# Tuning an antibody against a charged helical surface

This site poses a problem of mixed chemistry: acidic and basic side chains lie close together along a helix, beside a small nonpolar patch. A binder must accommodate both charges while covering the surface between them. The target is the B5 domain of the phenylalanine–tRNA ligase beta subunit from Helicobacter hepaticus, and the binder is an antibody Fv.

Target sequence: IDEITIKTTFKAINQIIGIELDKEEIATILKRLNFKLDATCDENFFMVTVPNYRHDIQSIQDVAEEVLRIYGIDNVSS

Starting antibody: VH: QVQLVQSGAEVKKPGASVKVSCKAFGYNFTIGFIHWVRQAPGQGLEWVGWIDIRSGKTNYAQKFQGRVTMTRDTSISTAYMELSRLRSDDTAVYYCARENIFEDAFDIWGQGTMVTVSS VL: DIQMTQSPSSVSASVGDRVTIACRASESIGNRLNWYQQRPGKAPQLLIYAASRLQSGVPSRFSGSGSGTDFTLTINSLQPEDFATYYCQQLNNEPATFGGGTKLEIK

In silico complex, binder last:
Amino acid sequence: IDEITIKTTFKAINQIIGIELDKEEIATILKRLNFKLDATCDENFFMVTVPNYRHDIQSIQDVAEEVLRIYGIDNVSS
Amino acid sequence: QVQLVQSGAEVKKPGASVKVSCKAFGYNFTIGFIHWVRQAPGQGLEWVGWIDIRSGKTNYAQKFQGRVTMTRDTSISTAYMELSRLRSDDTAVYYCARENIFEDAFDIWGQGTMVTVSS
Amino acid sequence: DIQMTQSPSSVSASVGDRVTIACRASESIGNRLNWYQQRPGKAPQLLIYAASRLQSGVPSRFSGSGSGTDFTLTINSLQPEDFATYYCQQLNNEPATFGGGTKLEIK
Repeated sequence: IDEITIKTTFKAINQIIGIELDKEEIATILKRLNFKLDATCDENFFMVTVPNYRHDIQSIQDVAEEVLRIYGIDNVSS
Repeated sequence: QVQLVQSGAEVKKPGASVKVSCKAFGYNFTIGFIHWVRQAPGQGLEWVGWIDIRSGKTNYAQKFQGRVTMTRDTSISTAYMELSRLRSDDTAVYYCARENIFEDAFDIWGQGTMVTVSS
Repeated sequence: DIQMTQSPSSVSASVGDRVTIACRASESIGNRLNWYQQRPGKAPQLLIYAASRLQSGVPSRFSGSGSGTDFTLTINSLQPEDFATYYCQQLNNEPATFGGGTKLEIK
């Protein structure tokens, strides 16, 4: 099973989810889900490597939905 | 100035527990990871685990599963590691370290807390 | 678990020398390899991340190279403050693992 890599921006993720999350919060959520991040010198872009057991994650939309899902879980009590 | 400041040295008997604190200064202690790493006298570095500050979720090295508990209190910018059922081979300096999520590295370390377990 | 093997375990050198330290991972970790310096009685300090990127404030005489499984740390024109123990570390896979350390001693 091949790992896939998605190039994206924090802005693009925030546009999809409709919330302005800090870069660090998005990154922390993704790392908690076992995604690997390859931050570049340009902080606007990053590469996300999807765990090979997550066949359901194929696009930036899928990544953004996972960010939103975890964010919602973390903030349920609010 | 960004720094992590740990609680003082502890001397414990076998079978006891120890709780080490790690207070953060100079950065936003509401998200990210704090890792704990120990170093036995004259030995190398050994990863104990991490805590996700936002959620409180933890991940421990297999060797410590069942004996270690990591917690945090964001209101006072402090992470904690508690190790129970201490043995003499738990004698080590215990460090907390901040993960820089974009560097994928530990960019800030606490000064270390010596825990000595002796009968 | 990914095992990290450092060599040599110790090296003696003089001020002004060039020193290289090797680190090998038991499986590929891409470029996700970090180097730390630990002076006696002090906490480790990050020198290099992503195999070759210098942490802010680290002198340019330090450099790192490698990818996959084989990595090196090079110190050009060794200074008195460089006598310390050096650890490589990977955070590509959990658990995070460290090399056994390389002690750099004054000749």

All structures and binding effects here are computed predictions, not laboratory measurements. Residues are numbered sequentially along each chain, and each mutant is compared with its parent, the best design so far.

At the start, heavy I31, F33, I101 and F102 lie against the helix. Heavy E99 and D104 pair with target K31, heavy D52 with target R32, and heavy R54 with target E25.

## 1. Light R53→K

The light R53→K mutant's predicted affinity is about the same as the parent's. Neither side chain holds a contact with the target from this CDR-L2 position, so the parent stays.

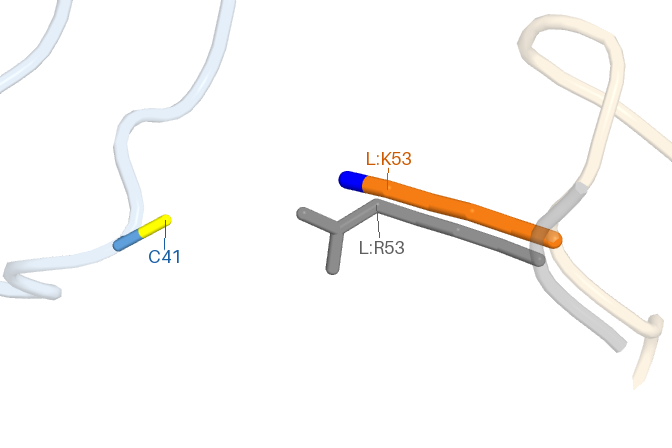
Light R53→K near target C41, with the old side chain gray, the new one orange and the target blue. In every panel, a dashed line is a polar contact in that particular model; the text counts only contacts that most of the models share.

## 2. Heavy I31→K and light N93→Y

Bearing heavy I31→K and light N93→Y, the antibody is predicted to bind far less strongly. In the parent, heavy I31 of CDR-H1 rests against target E24 and E25, while light N93 grazes target K36. Lysine might seem suited to those glutamates, but the mutant cannot be placed reliably, and neither substitution can be blamed alone.

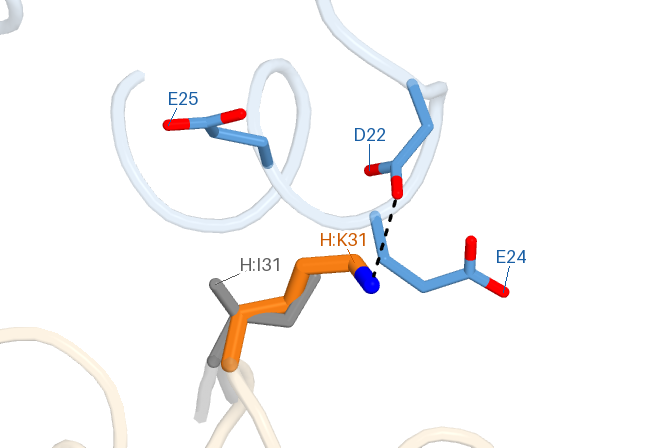
Heavy I31→K with target D22, E24 and E25.

## 3. Heavy I31→S and S55→N

Together, heavy I31→S and S55→N are highly unfavorable for modelled binding. The mutant's pose is uncertain. Serine may be too small to replace isoleucine's packing, and asparagine may not reproduce the hydrogen bond from heavy S55 to target R32.

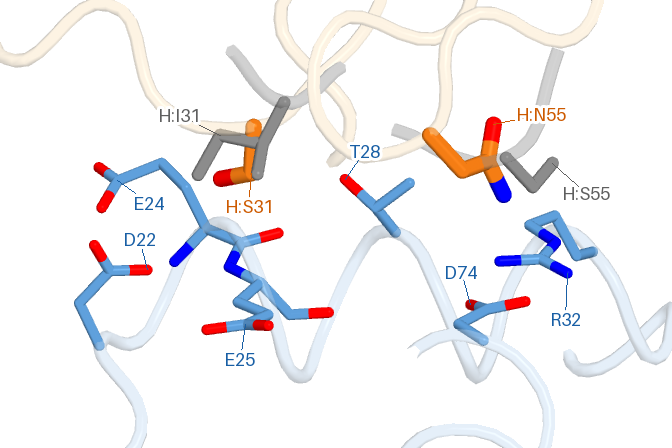
Heavy I31→S and S55→N with target E24, E25 and R32.

## 4. Heavy I101→V and D104→N

With heavy I101→V and D104→N, computed affinity is higher than the parent's. In CDR-H3, the smaller valine still lies against target A27 and K31, while asparagine replaces a salt bridge to target K31 with a hydrogen bond. A neutral partner may suffice because heavy E99 already pairs with that lysine, though either substitution could drive the gain. Both are carried forward.

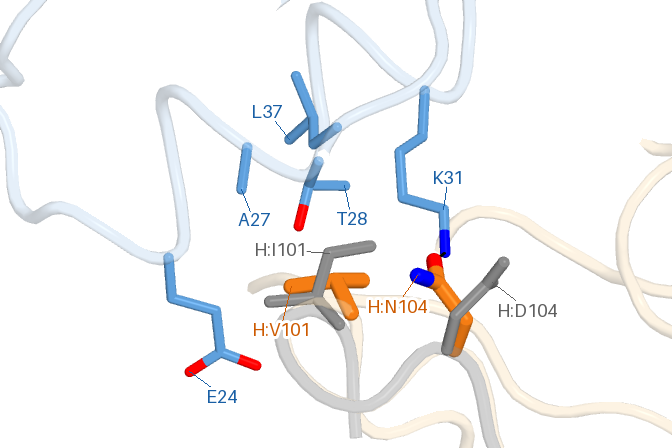
Heavy I101→V and D104→N with target A27, K31 and L37.

## 5. Heavy G32→F and N104→D

Carrying heavy G32→F and N104→D, the antibody is expected to bind much more weakly. Heavy G32 skims target E24 and T28, where a ring may not fit. The aspartate reverses an earlier substitution beside target K31, but no dependable structure shows whether its salt bridge returns.

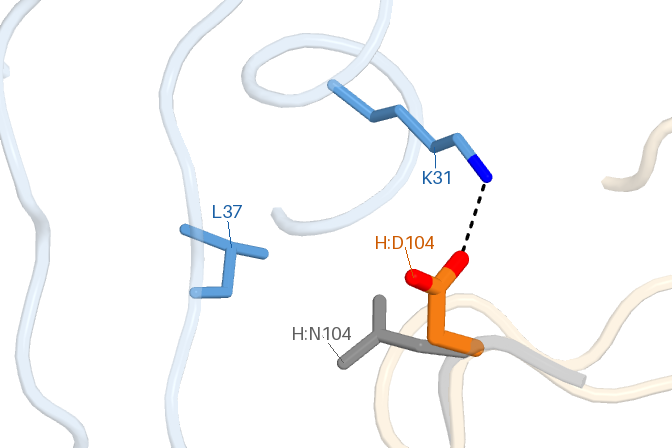
Heavy N104→D with target K31 and L37.

## 6. Heavy D52→Q and V101→W

Heavy D52→Q with V101→W is strongly unfavorable for predicted binding. Glutamine removes the CDR-H2 charge that pairs with target R32, and tryptophan adds bulk where valine meets target A27 and K31. Either could hurt, and the modelled complex is too uncertain to say which.

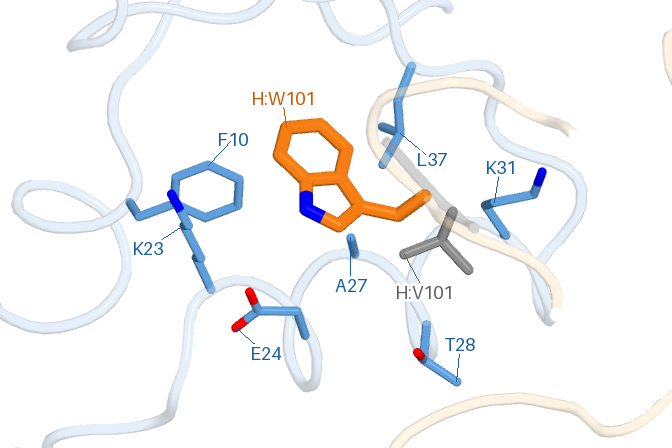
Heavy V101→W with target F10, A27 and K31.

## 7. Heavy K57→F and F102→S

The mutant with heavy K57→F and F102→S has lower predicted affinity than the parent. Heavy F57 leans on target R32 as the lysine does, but serine gives up heavy F102's contacts with target F10, K23, E24 and A27. Elsewhere, heavy W50 reaches target R32, while heavy I31 loses target E25 and light R32 loses its backbone hydrogen bond to target L37. The missing ring is a plausible cause.

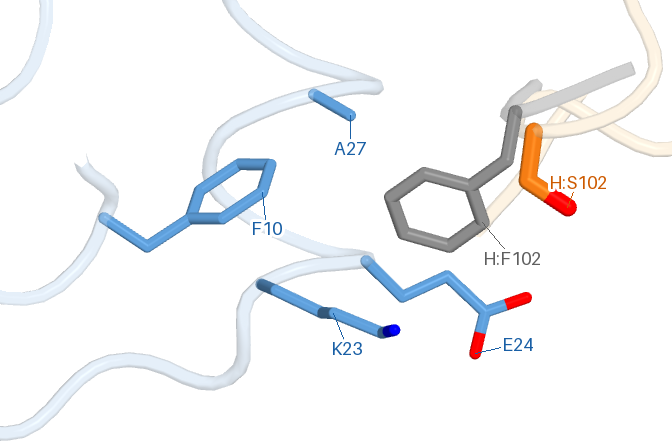
Heavy F102→S with target F10, K23, E24 and A27.

## 8. Light N92→S

Bearing light N92→S, the antibody is modelled to bind more strongly. This CDR-L3 position only brushes target K36 before and after. However, neighboring light N93 gains a hydrogen bond to that lysine, while light R32 loses its bond to the backbone of target L37. The smaller side chain may help the loop settle, and the mutant becomes the parent.

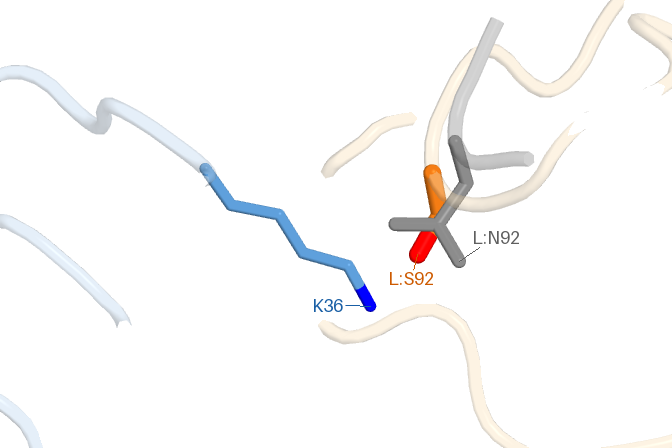
Light N92→S with target K36.

## 9. Heavy K57→Y and F102→Q

Heavy K57→Y with F102→Q is unfavorable for computed binding. Tyrosine keeps the contact with target R32, but glutamine merely grazes target K23, leaving the rest of phenylalanine's patch. Heavy N104 also loses a hydrogen bond to the backbone of target L37. A flexible polar side chain seems a poor substitute for the ring.

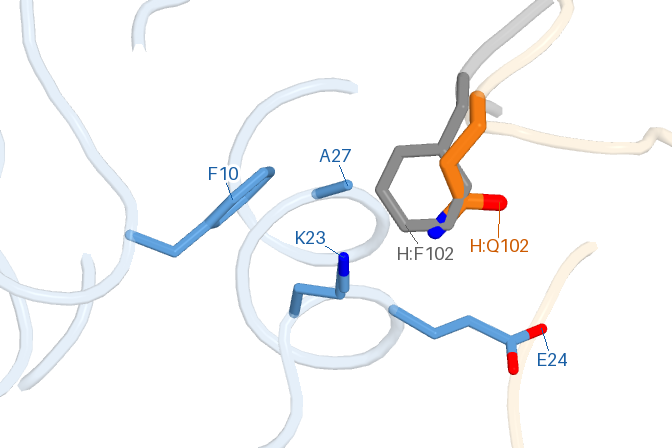
Heavy F102→Q with target F10, K23, E24 and A27.

## 10. Heavy D52→H and S55→K

With heavy D52→H and S55→K, predicted affinity falls far below the parent's. Both original residues engage target R32, through a salt bridge and a hydrogen bond respectively. No trustworthy pose emerges, but removing an acid and adding a positive charge beside arginine is probably costly.

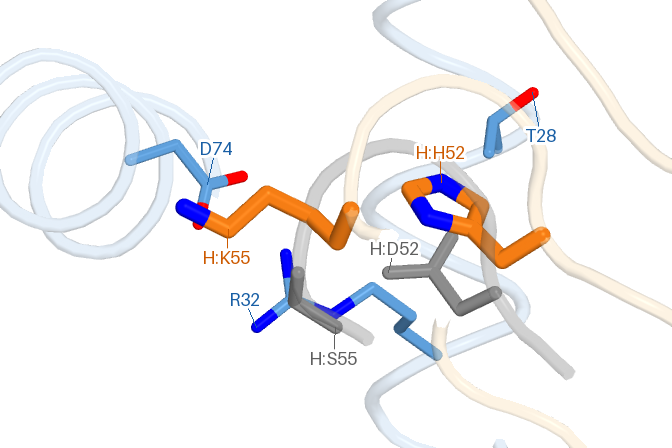
Heavy D52→H and S55→K with target T28, R32 and D74.

## 11. Heavy F33→Y and E99→R

Carrying heavy F33→Y and E99→R, the antibody is predicted to bind far more weakly. Heavy F33 covers target T28, K31 and R32, where an added hydroxyl may be hard to accommodate. Arginine turns target K31's salt-bridge partner into a like charge. With the pose unresolved, both explanations remain inferences.

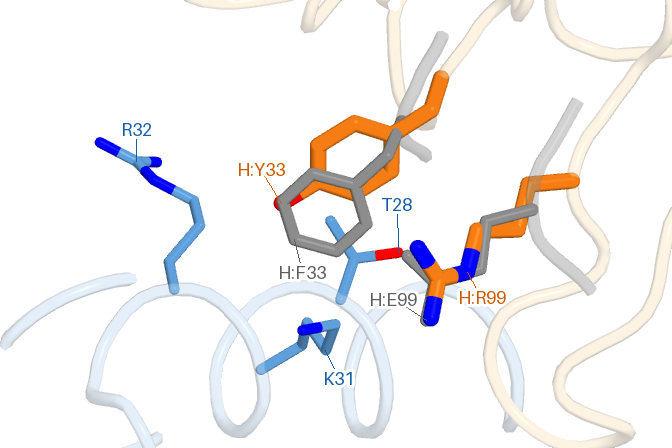
Heavy F33→Y and E99→R with target T28, K31 and R32.

## 12. Heavy G32→A and light R32→Y

Heavy G32→A with light R32→Y is very unfavorable for modelled binding. In this parent, light R32 of CDR-L1 lies along target K36, despite their like charges, and forms a salt bridge with target D38 that tyrosine cannot make. Alanine adds a methyl group near target T28. The mutant's placement is unreliable, and this pair does not separate the two effects.

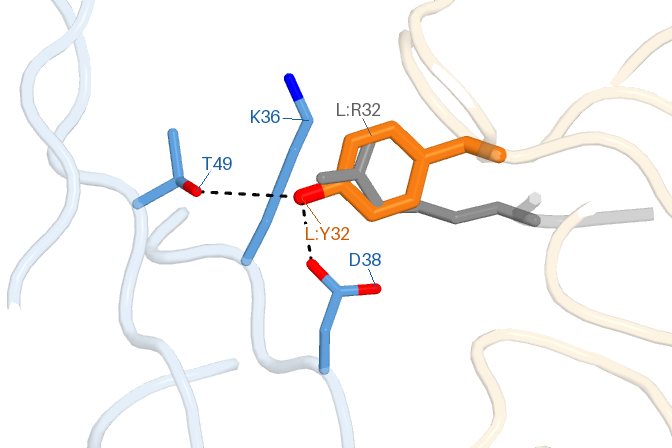
Light R32→Y with target K36, D38 and T49.

## 13. Heavy K57→I and light E94→I

The mutant with heavy K57→I and light E94→I has higher computed affinity than the parent. Heavy I57 touches target R32 more lightly than lysine does, heavy S55 loses its hydrogen bond to that arginine, and light position 94 has no lasting contact either way. These contacts do not explain the gain, though removing a positive charge near target R32 may help. Both substitutions are kept.

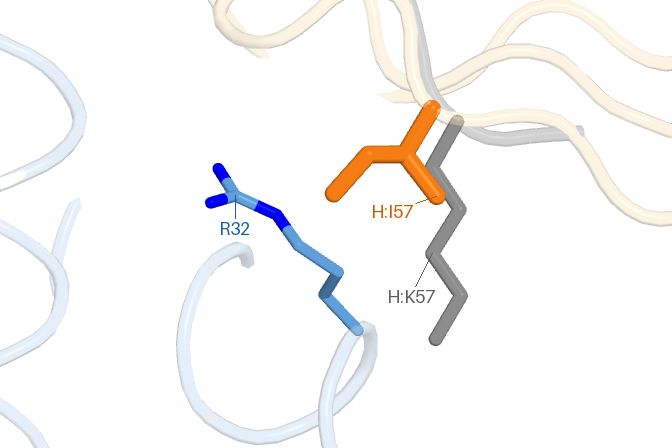
Heavy K57→I with target R32.

## 14. Light R53→N

Bearing light R53→N, the antibody is expected to bind with roughly unchanged strength. Like arginine and lysine, asparagine makes no stable contact here, suggesting that this charge matters little. The parent is retained.

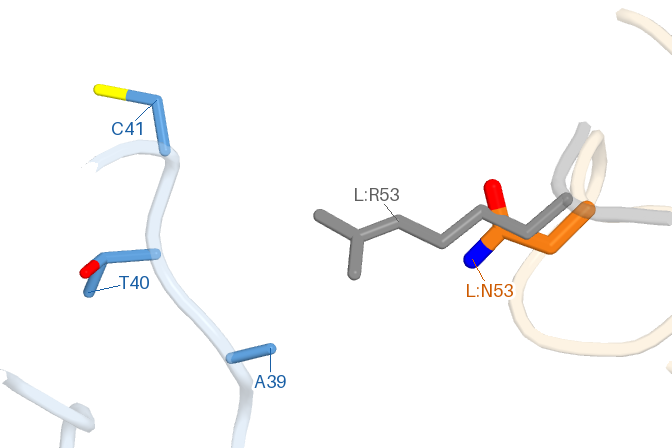
Light R53→N with target A39, T40 and C41.

## 15. Heavy D52→R and F102→L

Heavy D52→R with F102→L is severely unfavorable for predicted binding. Arginine reverses the charge facing target R32, and leucine offers less surface to the patch around target F10 and A27. Both may contribute, but the mutant has no well-defined binding position.

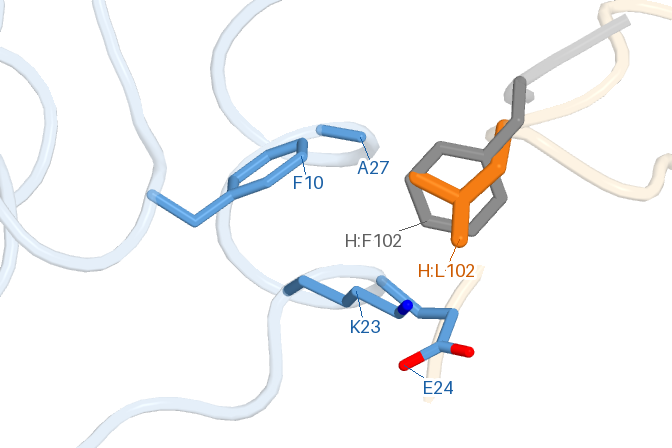
Heavy F102→L with target F10, K23, E24 and A27.

## 16. Heavy V101→W and light N93→R

With heavy V101→W and light N93→R, modelled affinity is far lower than the parent's. Tryptophan spreads over target F10, K23, E24 and A27 and makes a backbone hydrogen bond to target K31. Meanwhile, heavy F102 leaves target F10, K23 and E24 for target A39, so the new ring appears to displace its neighbor. Light R93 only brushes target K36, losing asparagine's hydrogen bond, which may add to the cost.

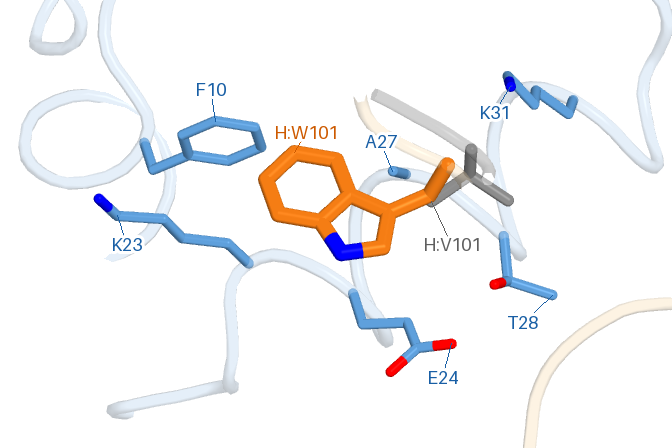
Heavy V101→W with target F10, K23, E24, A27 and K31.

## 17. Heavy G32→A

Carrying heavy G32→A alone, the antibody is predicted to bind far less strongly. Glycine and alanine both just graze target T28, so direct contacts explain little. Heavy R54 now sits near the like charge of target R32, hinting that glycine permits a loop arrangement that larger residues disturb. This substitution could also account for the loss in mutant 12.

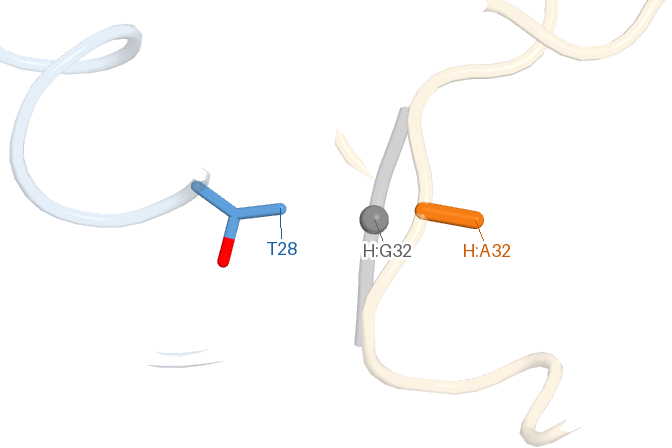
Heavy G32→A with target T28.

## The resulting antibody

The best design is mutant 13, predicted to bind far better than the start. It combines heavy K57→I, I101→V and D104→N with light N92→S and E94→I.

Final antibody: VH: QVQLVQSGAEVKKPGASVKVSCKAFGYNFTIGFIHWVRQAPGQGLEWVGWIDIRSGITNYAQKFQGRVTMTRDTSISTAYMELSRLRSDDTAVYYCARENVFENAFDIWGQGTMVTVSS VL: DIQMTQSPSSVSASVGDRVTIACRASESIGNRLNWYQQRPGKAPQLLIYAASRLQSGVPSRFSGSGSGTDFTLTINSLQPEDFATYYCQQLSNIPATFGGGTKLEIK

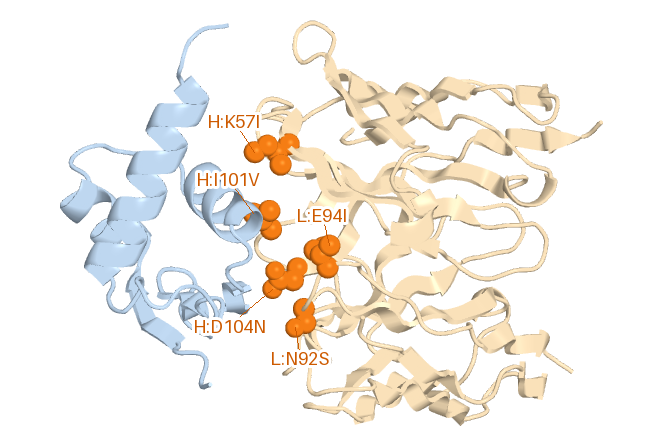
The final complex, with the target pale blue, the antibody pale orange and side chains that differ from the start as orange spheres.

## What this target wants

The predictions favor nonpolar packing along the helix: heavy I31 against target E24 and E25, heavy F33 across target T28, K31 and R32, and compact heavy V101 beside the ring of heavy F102, which covers the patch around target F10.

Around that core, they favor complementary charges, with heavy D52 facing target R32, heavy R54 facing target E25, and heavy E99 facing target K31 alongside neutral heavy N104. On the adjacent strand, light R32 pairs with target D38, and light N93 hydrogen-bonds to target K36 with a small serine at light 92.

The clearest predicted liability is enlarging heavy G32. Paired substitutions also argue, less directly, against replacing the acids at heavy 52 and 99, adding bulk at heavy 101, or putting polar side chains at heavy 31 and 102.